The binder covers a patch of the DUF3253 domain-containing protein from Bradyrhizobium where a partly hydrophobic helical face meets loops rich in basic and aromatic side chains, with strand residues and the N-terminal segment at its edges.

Target sequence: MTNETPGEAPTFDSTLRWDEVELPSPIAESDLDDVLFSVMQPQWRKTAMILVKADERCRERSWPIGLAVLAARVQALAEAGRIDHQGELRYWRFSEVRLKP

Starting minibinder, 94 residues: SKRVEKMQAKVAKIIADVLEKKGMSPFIATLLAWVFLPPSKDPIKMKNYLESKEIAEKKGYKPVLKFILEKDKDILKEMGLNEKDLEELRRKAQ

Co-folded model of the target and the binder:
């Protein structure tokens, strides 16, 4: 499904699910979780901001992990109740996440 | 409204240009530049969002940019903008 709006910034989104992801060795699921938690805040932040900061952390580590994979992991963390979320997480500009209190 | 959307797009373009100067790709810069403009679950950010829309409707894009610089400096700094970058944005808001 595409959500294009003429004359505005594109809707940044992904439909990738965590069960569709194969992480390249030796990167573990917990390694991504550590990165994602390290860039989240107790205050609500847009998913887009969290993904960009996590992507930067992965680049610093030379991990070939892109935004869609990170978004899939954020979705999985939210579904598991490990982070708070609001809005539809696939829509990065509109959804928000925060660390649980 | 079309006017609010146009003013928001002008603000986003100015912020994205500064982010690109710092080495961000146009895609990432655009993605980040628009985080100020949708509504927020945070009550303080939601109040700021509603006020920024009224400013955009009634006053135009430069006062919106000035408002963001005053109210969302924390978010701008979290994006990696330093005081020199913020001063450039202030000049563009005049």
């Amino acid at each position: 499904m595409t959500n294009e709006t003429p004359g505005e910034a594109p809707t940044f989104d992904s439909t990738l699910r965590w069960d569709e992801v194969e992480l390249p060795s030796p990167i573990a699921e917990s390694d991504l979780d550590d990165v994602l938690f390290s860039v989240m805040q107790p205050q609500w932040r847009k998913t887009a901001m969290i993904l960009v900061k996590a992507d930067e952390r992965c680049r610093e580590r030379s991990w070939p992990i892109g935004l869609a994979v990170l978004a899939a992991r954020v979705q999985a963390l939210a579904e598991a109740g490990r982070i708070d979320h609001q809005g539809e997480l696939r829509y990065w500009r509109f959804s928000e996440v925060r660390l649980k209190p | 409204s079309k006017r609010v959307e146009k003013m928001q797009a002008k603000v986003a373009k100015i912020i994205a240009d500064v982010l690109e100067k710092k080495g961000m790709s146009p895609f990432i810069a655009t993605l980040l530049a628009w985080v100020f403009l949708p509504p927020s679950k945070d009550p303080i950010k939601m109040k700021n969002y509603l006020e920024s829309k009224e400013i955009a409707e009634k006053k135009g894009y430069k006062p919106v940019l000035k408002f963001i610089l005053e109210k969302d400096k924390d978010i701008l700094k979290e994006m990696g903008l330093n005081e020199k970058d913020l001063e450039e944005l202030r000049r563009k808001a005049q």

All structures and changes in binding described here are computational predictions, not experimental observations.

At the start, the binder's second helix lies across target Phe12, Ala48, Met49 and Val52. The following loop reaches target Trp44, Lys46, Arg93 and Glu96, while the fourth helix sits against target Arg45 and Met49. Each variant is built on the best design so far, the incumbent, and compared with it.

The first variant combines L31M in the second helix with E78K in the fourth, and is predicted to bind far more weakly. Binder Leu31 ordinarily nestles among target Phe12, Ala48 and Val52, and binder Glu78 forms a salt bridge with target Arg45. Lysine could turn that attraction into repulsion, but the variant cannot be placed reliably on the target, and the two effects are not separated here.

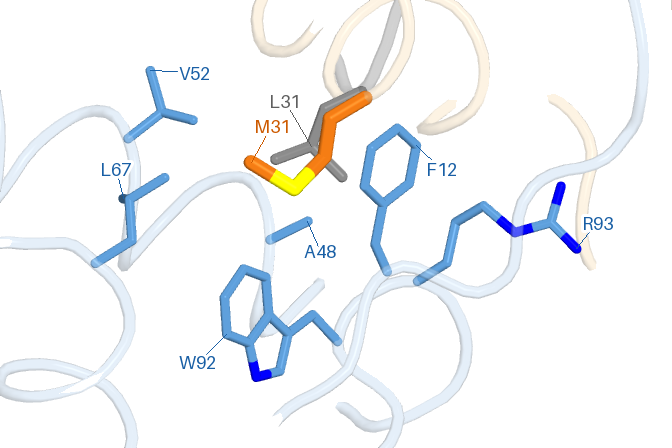
L31M, with the old side chain gray, the new one orange, and target residues including Phe12, Ala48 and Val52 blue. These views use one predicted model apiece and draw its polar contacts as dashes; the description keeps to bonds found in a majority of the models.

L31V is expected to hurt. The shorter valine still touches target Phe12 but no longer reaches Ala48 or Val52, and the binder's loop loses hydrogen bonds to target Lys46 and Glu96. An underfilled pocket may unsettle the neighboring interface.

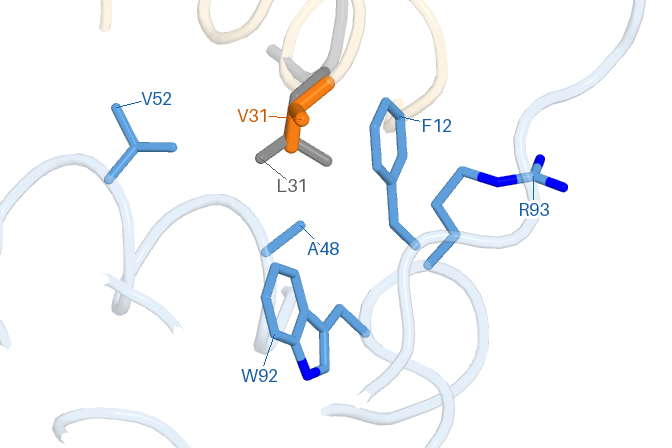
L31V beside target Phe12, Ala48 and Val52.

With L31W, the design is also predicted to bind more weakly. The indole keeps target Ala48 but trades Phe12 and Val52 for Pro10 and Trp92, and binder Phe27 comes off target Phe12. The ring seems too bulky to sit where leucine does.

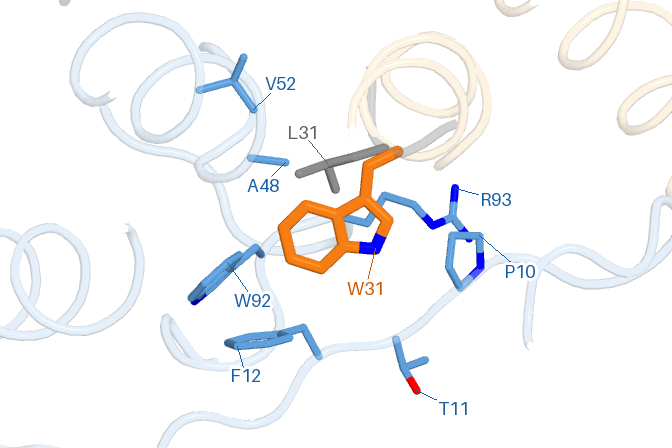
L31W among target Pro10, Phe12, Ala48 and Trp92.

Pairing L31I with W34Y, a helical turn further along, leaves predicted binding about the same. Isoleucine retains all three of leucine's partners, as suits its equal volume. Tyrosine keeps the tryptophan's contacts with target Ala9 and Arg93 and adds Pro10, without net benefit. The starting design remains the incumbent.

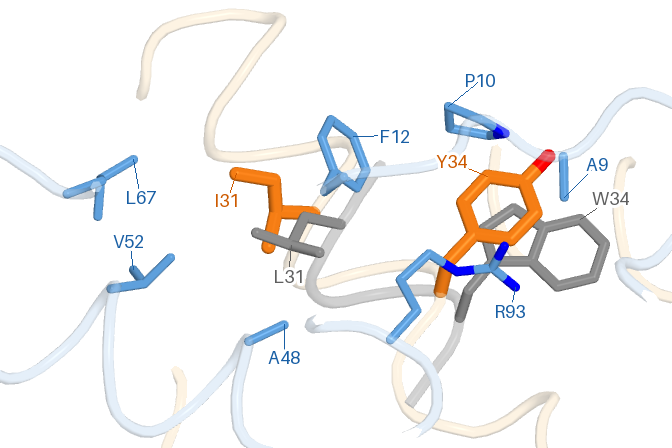
L31I and W34Y with target Ala9, Pro10, Phe12, Val52 and Arg93.

In the binder's loop, D42L is expected to hurt. The aspartate rests against target Trp44, whereas leucine finds no lasting partner and the binder shifts. New contacts form, but the loop's hydrogen bonds from Pro39 to target Lys46 and from Ser40 to target Glu96 disappear, apparently a poor exchange.

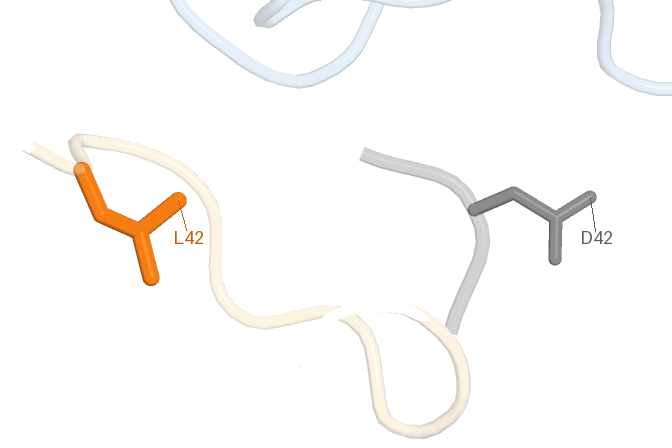
D42L, with the old binder superimposed on the new pose.

L32V, in the second helix, makes little predicted difference. Leucine spans target Met49 and Val52, while valine reaches only Val52. Added packing elsewhere may offset both this and the loss of binder Asp74's salt bridge to target Arg45.

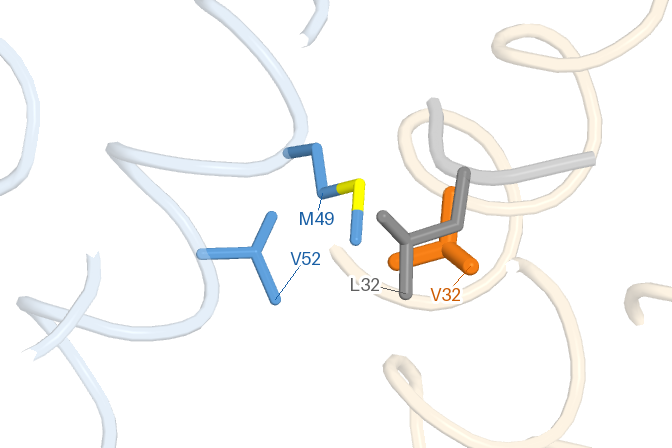
L32V next to target Met49 and Val52.

W34Y on its own is predicted to bind more tightly and becomes the incumbent. The smaller ring lies against the same target residues, Ala9 and Arg93, and binder Met79 now meets target Met49. Tyrosine may simply fit this edge more comfortably, though its contacts do not show why. In the earlier pair, L31I probably cancels this benefit, hinting that shape matters at position 31 as well as volume.

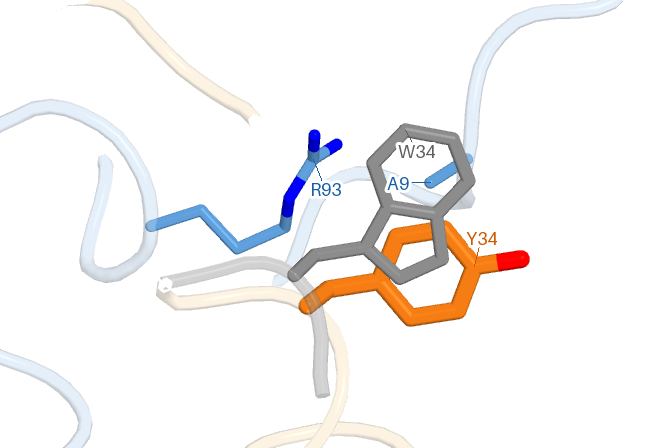
W34Y alongside target Ala9 and Arg93.

K45I, in the binder's third helix, is expected neither to help nor to hurt, and is not kept. Lysine only grazes target Arg45, and isoleucine only grazes target Trp44 and Arg45, so there is presumably little surface for a hydrophobic group to bury.

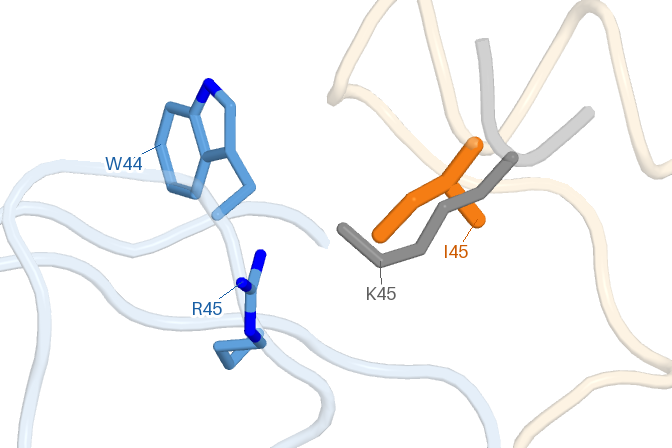
K45I near target Trp44 and Arg45.

The variant carrying F27A and L32F, both in the second helix, is predicted to bind more weakly. Phenylalanine at 32 keeps leucine's partners, target Met49 and Val52. Alanine at 27, however, loses the ring's contact with target Phe12, and binder Thr30 lets go of that residue too. Lost aromatic packing is the likelier cause, although the pair alone cannot establish it.

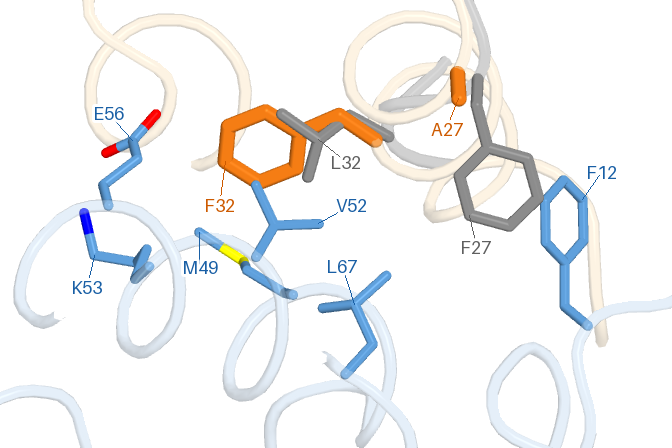
F27A and L32F with target Phe12, Met49 and Val52.

Together, I28N in the second helix and F67H in the fourth are expected to help, and both are carried forward. Asparagine preserves isoleucine's packing against target Val52 and adds a hydrogen bond to target Asp55, sensible chemistry where a hydrophobic patch meets a charged rim. Binder Met24 also reaches target Val52, while binder Met79 leaves target Met49. Position 67 has no consistent contact before or after, so the new bond is an attractive explanation, but an effect of histidine through the binder's fold cannot be excluded.

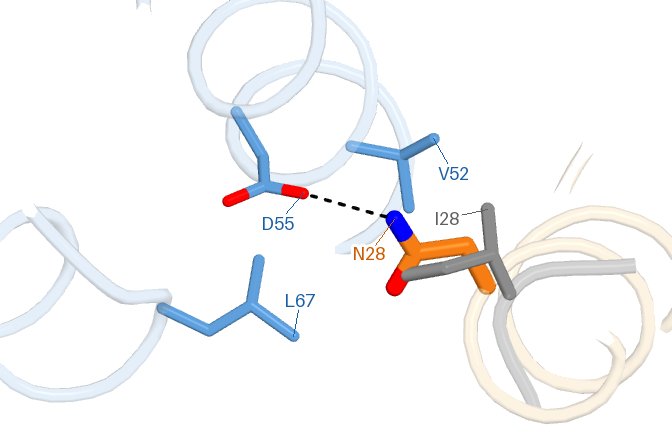
I28N beside target Val52, Asp55 and Leu67.

M24W, in the loop before the second helix, and V35D, near that helix's end, give a design predicted to bind more weakly. Tryptophan keeps target Val52 and adds Glu56. Aspartate, though, gives up most of valine's packing on target Lys46 and Met49 and its backbone hydrogen bond to Lys46, and binder Pro38 loses its hold on target Lys46 and Arg93. No salt bridge forms with the lysine, so placing a charge here may cost hydration for little return, though either swap could contribute.

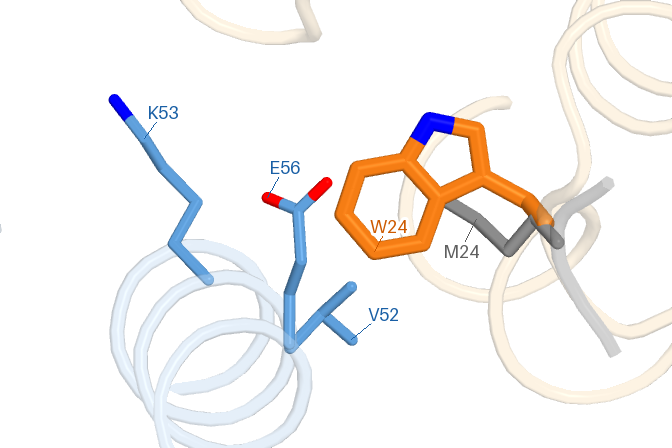
M24W near target Val52, Lys53 and Glu56.

P38S, in the loop after the second helix, is expected to help and joins the incumbent. Proline lies against target Lys46, Arg93 and Phe94, with a backbone hydrogen bond to Lys46. Serine instead packs against and hydrogen-bonds to target Arg93, which also gains a bond from the backbone of binder Leu37. A hydroxyl and a freer backbone plausibly outweigh the lost bonds to the lysine.

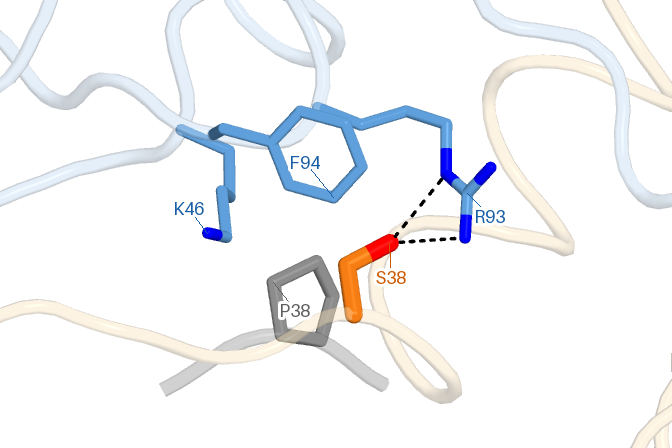
P38S among target Lys46, Arg93 and Phe94.

L31M, now alone, leaves predicted binding essentially unchanged, so leucine stays. The flexible methionine retains target Phe12, Ala48, Val52 and Trp92 and extends to Leu67. This tolerance points to E78K as the main liability in the first variant, with the caveat that the surrounding design has changed.

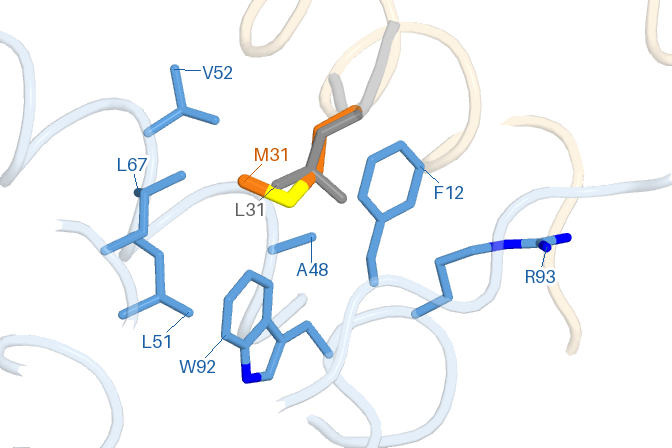
L31M with target Phe12, Ala48, Val52, Leu67 and Trp92.

L32F by itself is likewise expected to be neutral and is not adopted. The ring covers target Met49 and Val52 just as leucine does. That strengthens the suspicion that F27A is responsible for the earlier pair's loss.

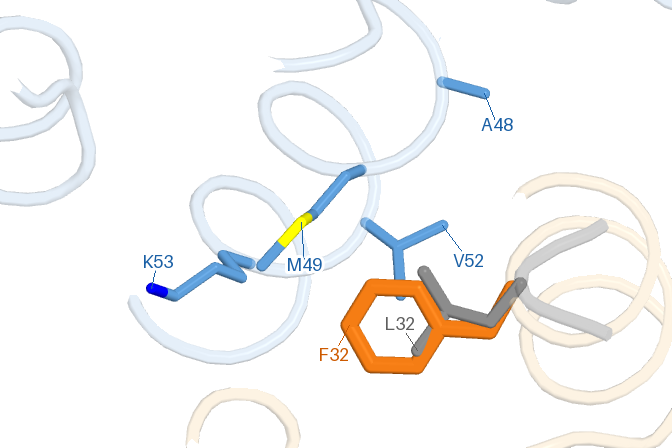
L32F beside target Ala48, Met49, Val52 and Lys53.

V35L is expected to hurt. Both side chains touch target Lys46 and Met49, and no contact disappears, so the contacts do not explain the result. Perhaps the compact valine lets the end of the helix sit closer to the target.

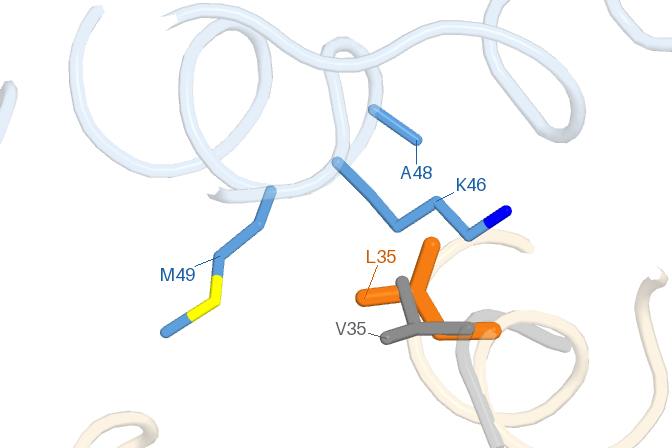
V35L next to target Lys46, Ala48 and Met49.

With the loop swap L37F, the design is predicted to bind more tightly and takes over as incumbent. Either residue bonds to target Arg93 through its backbone, and the ring adds no packing of its own. Around it, binder Val35 regains its backbone bond to target Lys46, and binder Ser38 trades its earlier Arg93 contacts for backbone and side-chain bonds to that lysine, while binder Pro39 releases it. The benefit therefore looks indirect, arising from how the loop settles.

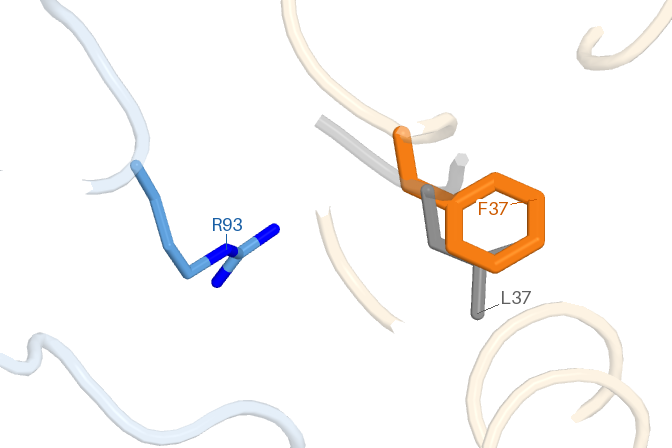
L37F near target Arg93.

D74I, in the fourth helix, has no appreciable predicted effect, and the incumbent stands. By now the aspartate only brushes target Arg45, as does isoleucine, so there is no salt bridge to lose. Binder Lys45 comes near the like-charged target Arg45 without evident net cost.

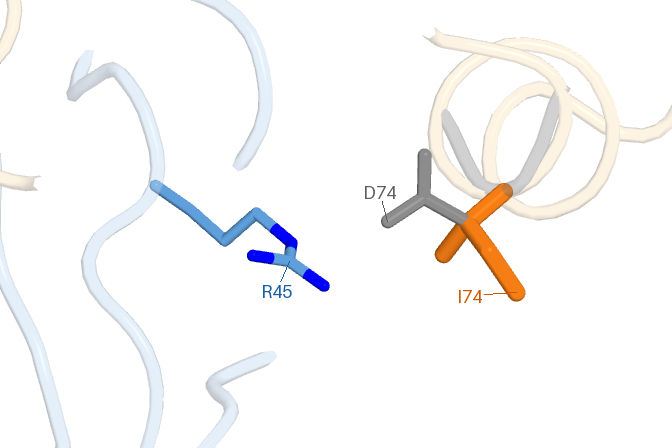
D74I beside target Arg45.

The best design overall carries I28N, W34Y, L37F, P38S and F67H. It is predicted to bind far more tightly than the start, with a confidently modelled interface.

Final sequence: SKRVEKMQAKVAKIIADVLEKKGMSPFNATLLAYVFFSPSKDPIKMKNYLESKEIAEKKGYKPVLKHILEKDKDILKEMGLNEKDLEELRRKAQ

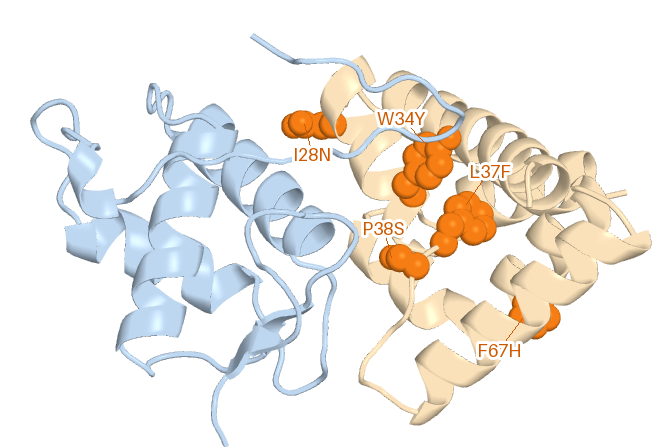
The final complex, with the target pale blue, the binder pale orange, and side chains that differ from the start as orange spheres.

For this target, the predictions favor a helix with closely fitted hydrophobic side chains over target Phe12, Ala48, Met49 and Val52. Binder position 31 does best with leucine or methionine, rather than the smaller valine or bulkier tryptophan. Position 35 prefers valine to leucine and probably to aspartate, while position 32 accepts several hydrophobic sizes. Tyrosine is favored over tryptophan at 34, phenylalanine appears worth keeping at 27, and asparagine at 28, tested only alongside histidine at 67, offers a partner to target Asp55.

In the following loop, the predictions favor phenylalanine at 37, serine at 38 and aspartate rather than leucine at 42, an arrangement that supports hydrogen bonds to target Lys46, Arg93 and Glu96. On the fourth helix, glutamate at 78 pairs with target Arg45, and reversing that charge is probably best avoided. Making the peripheral binder positions 45 and 74 hydrophobic brings no predicted gain.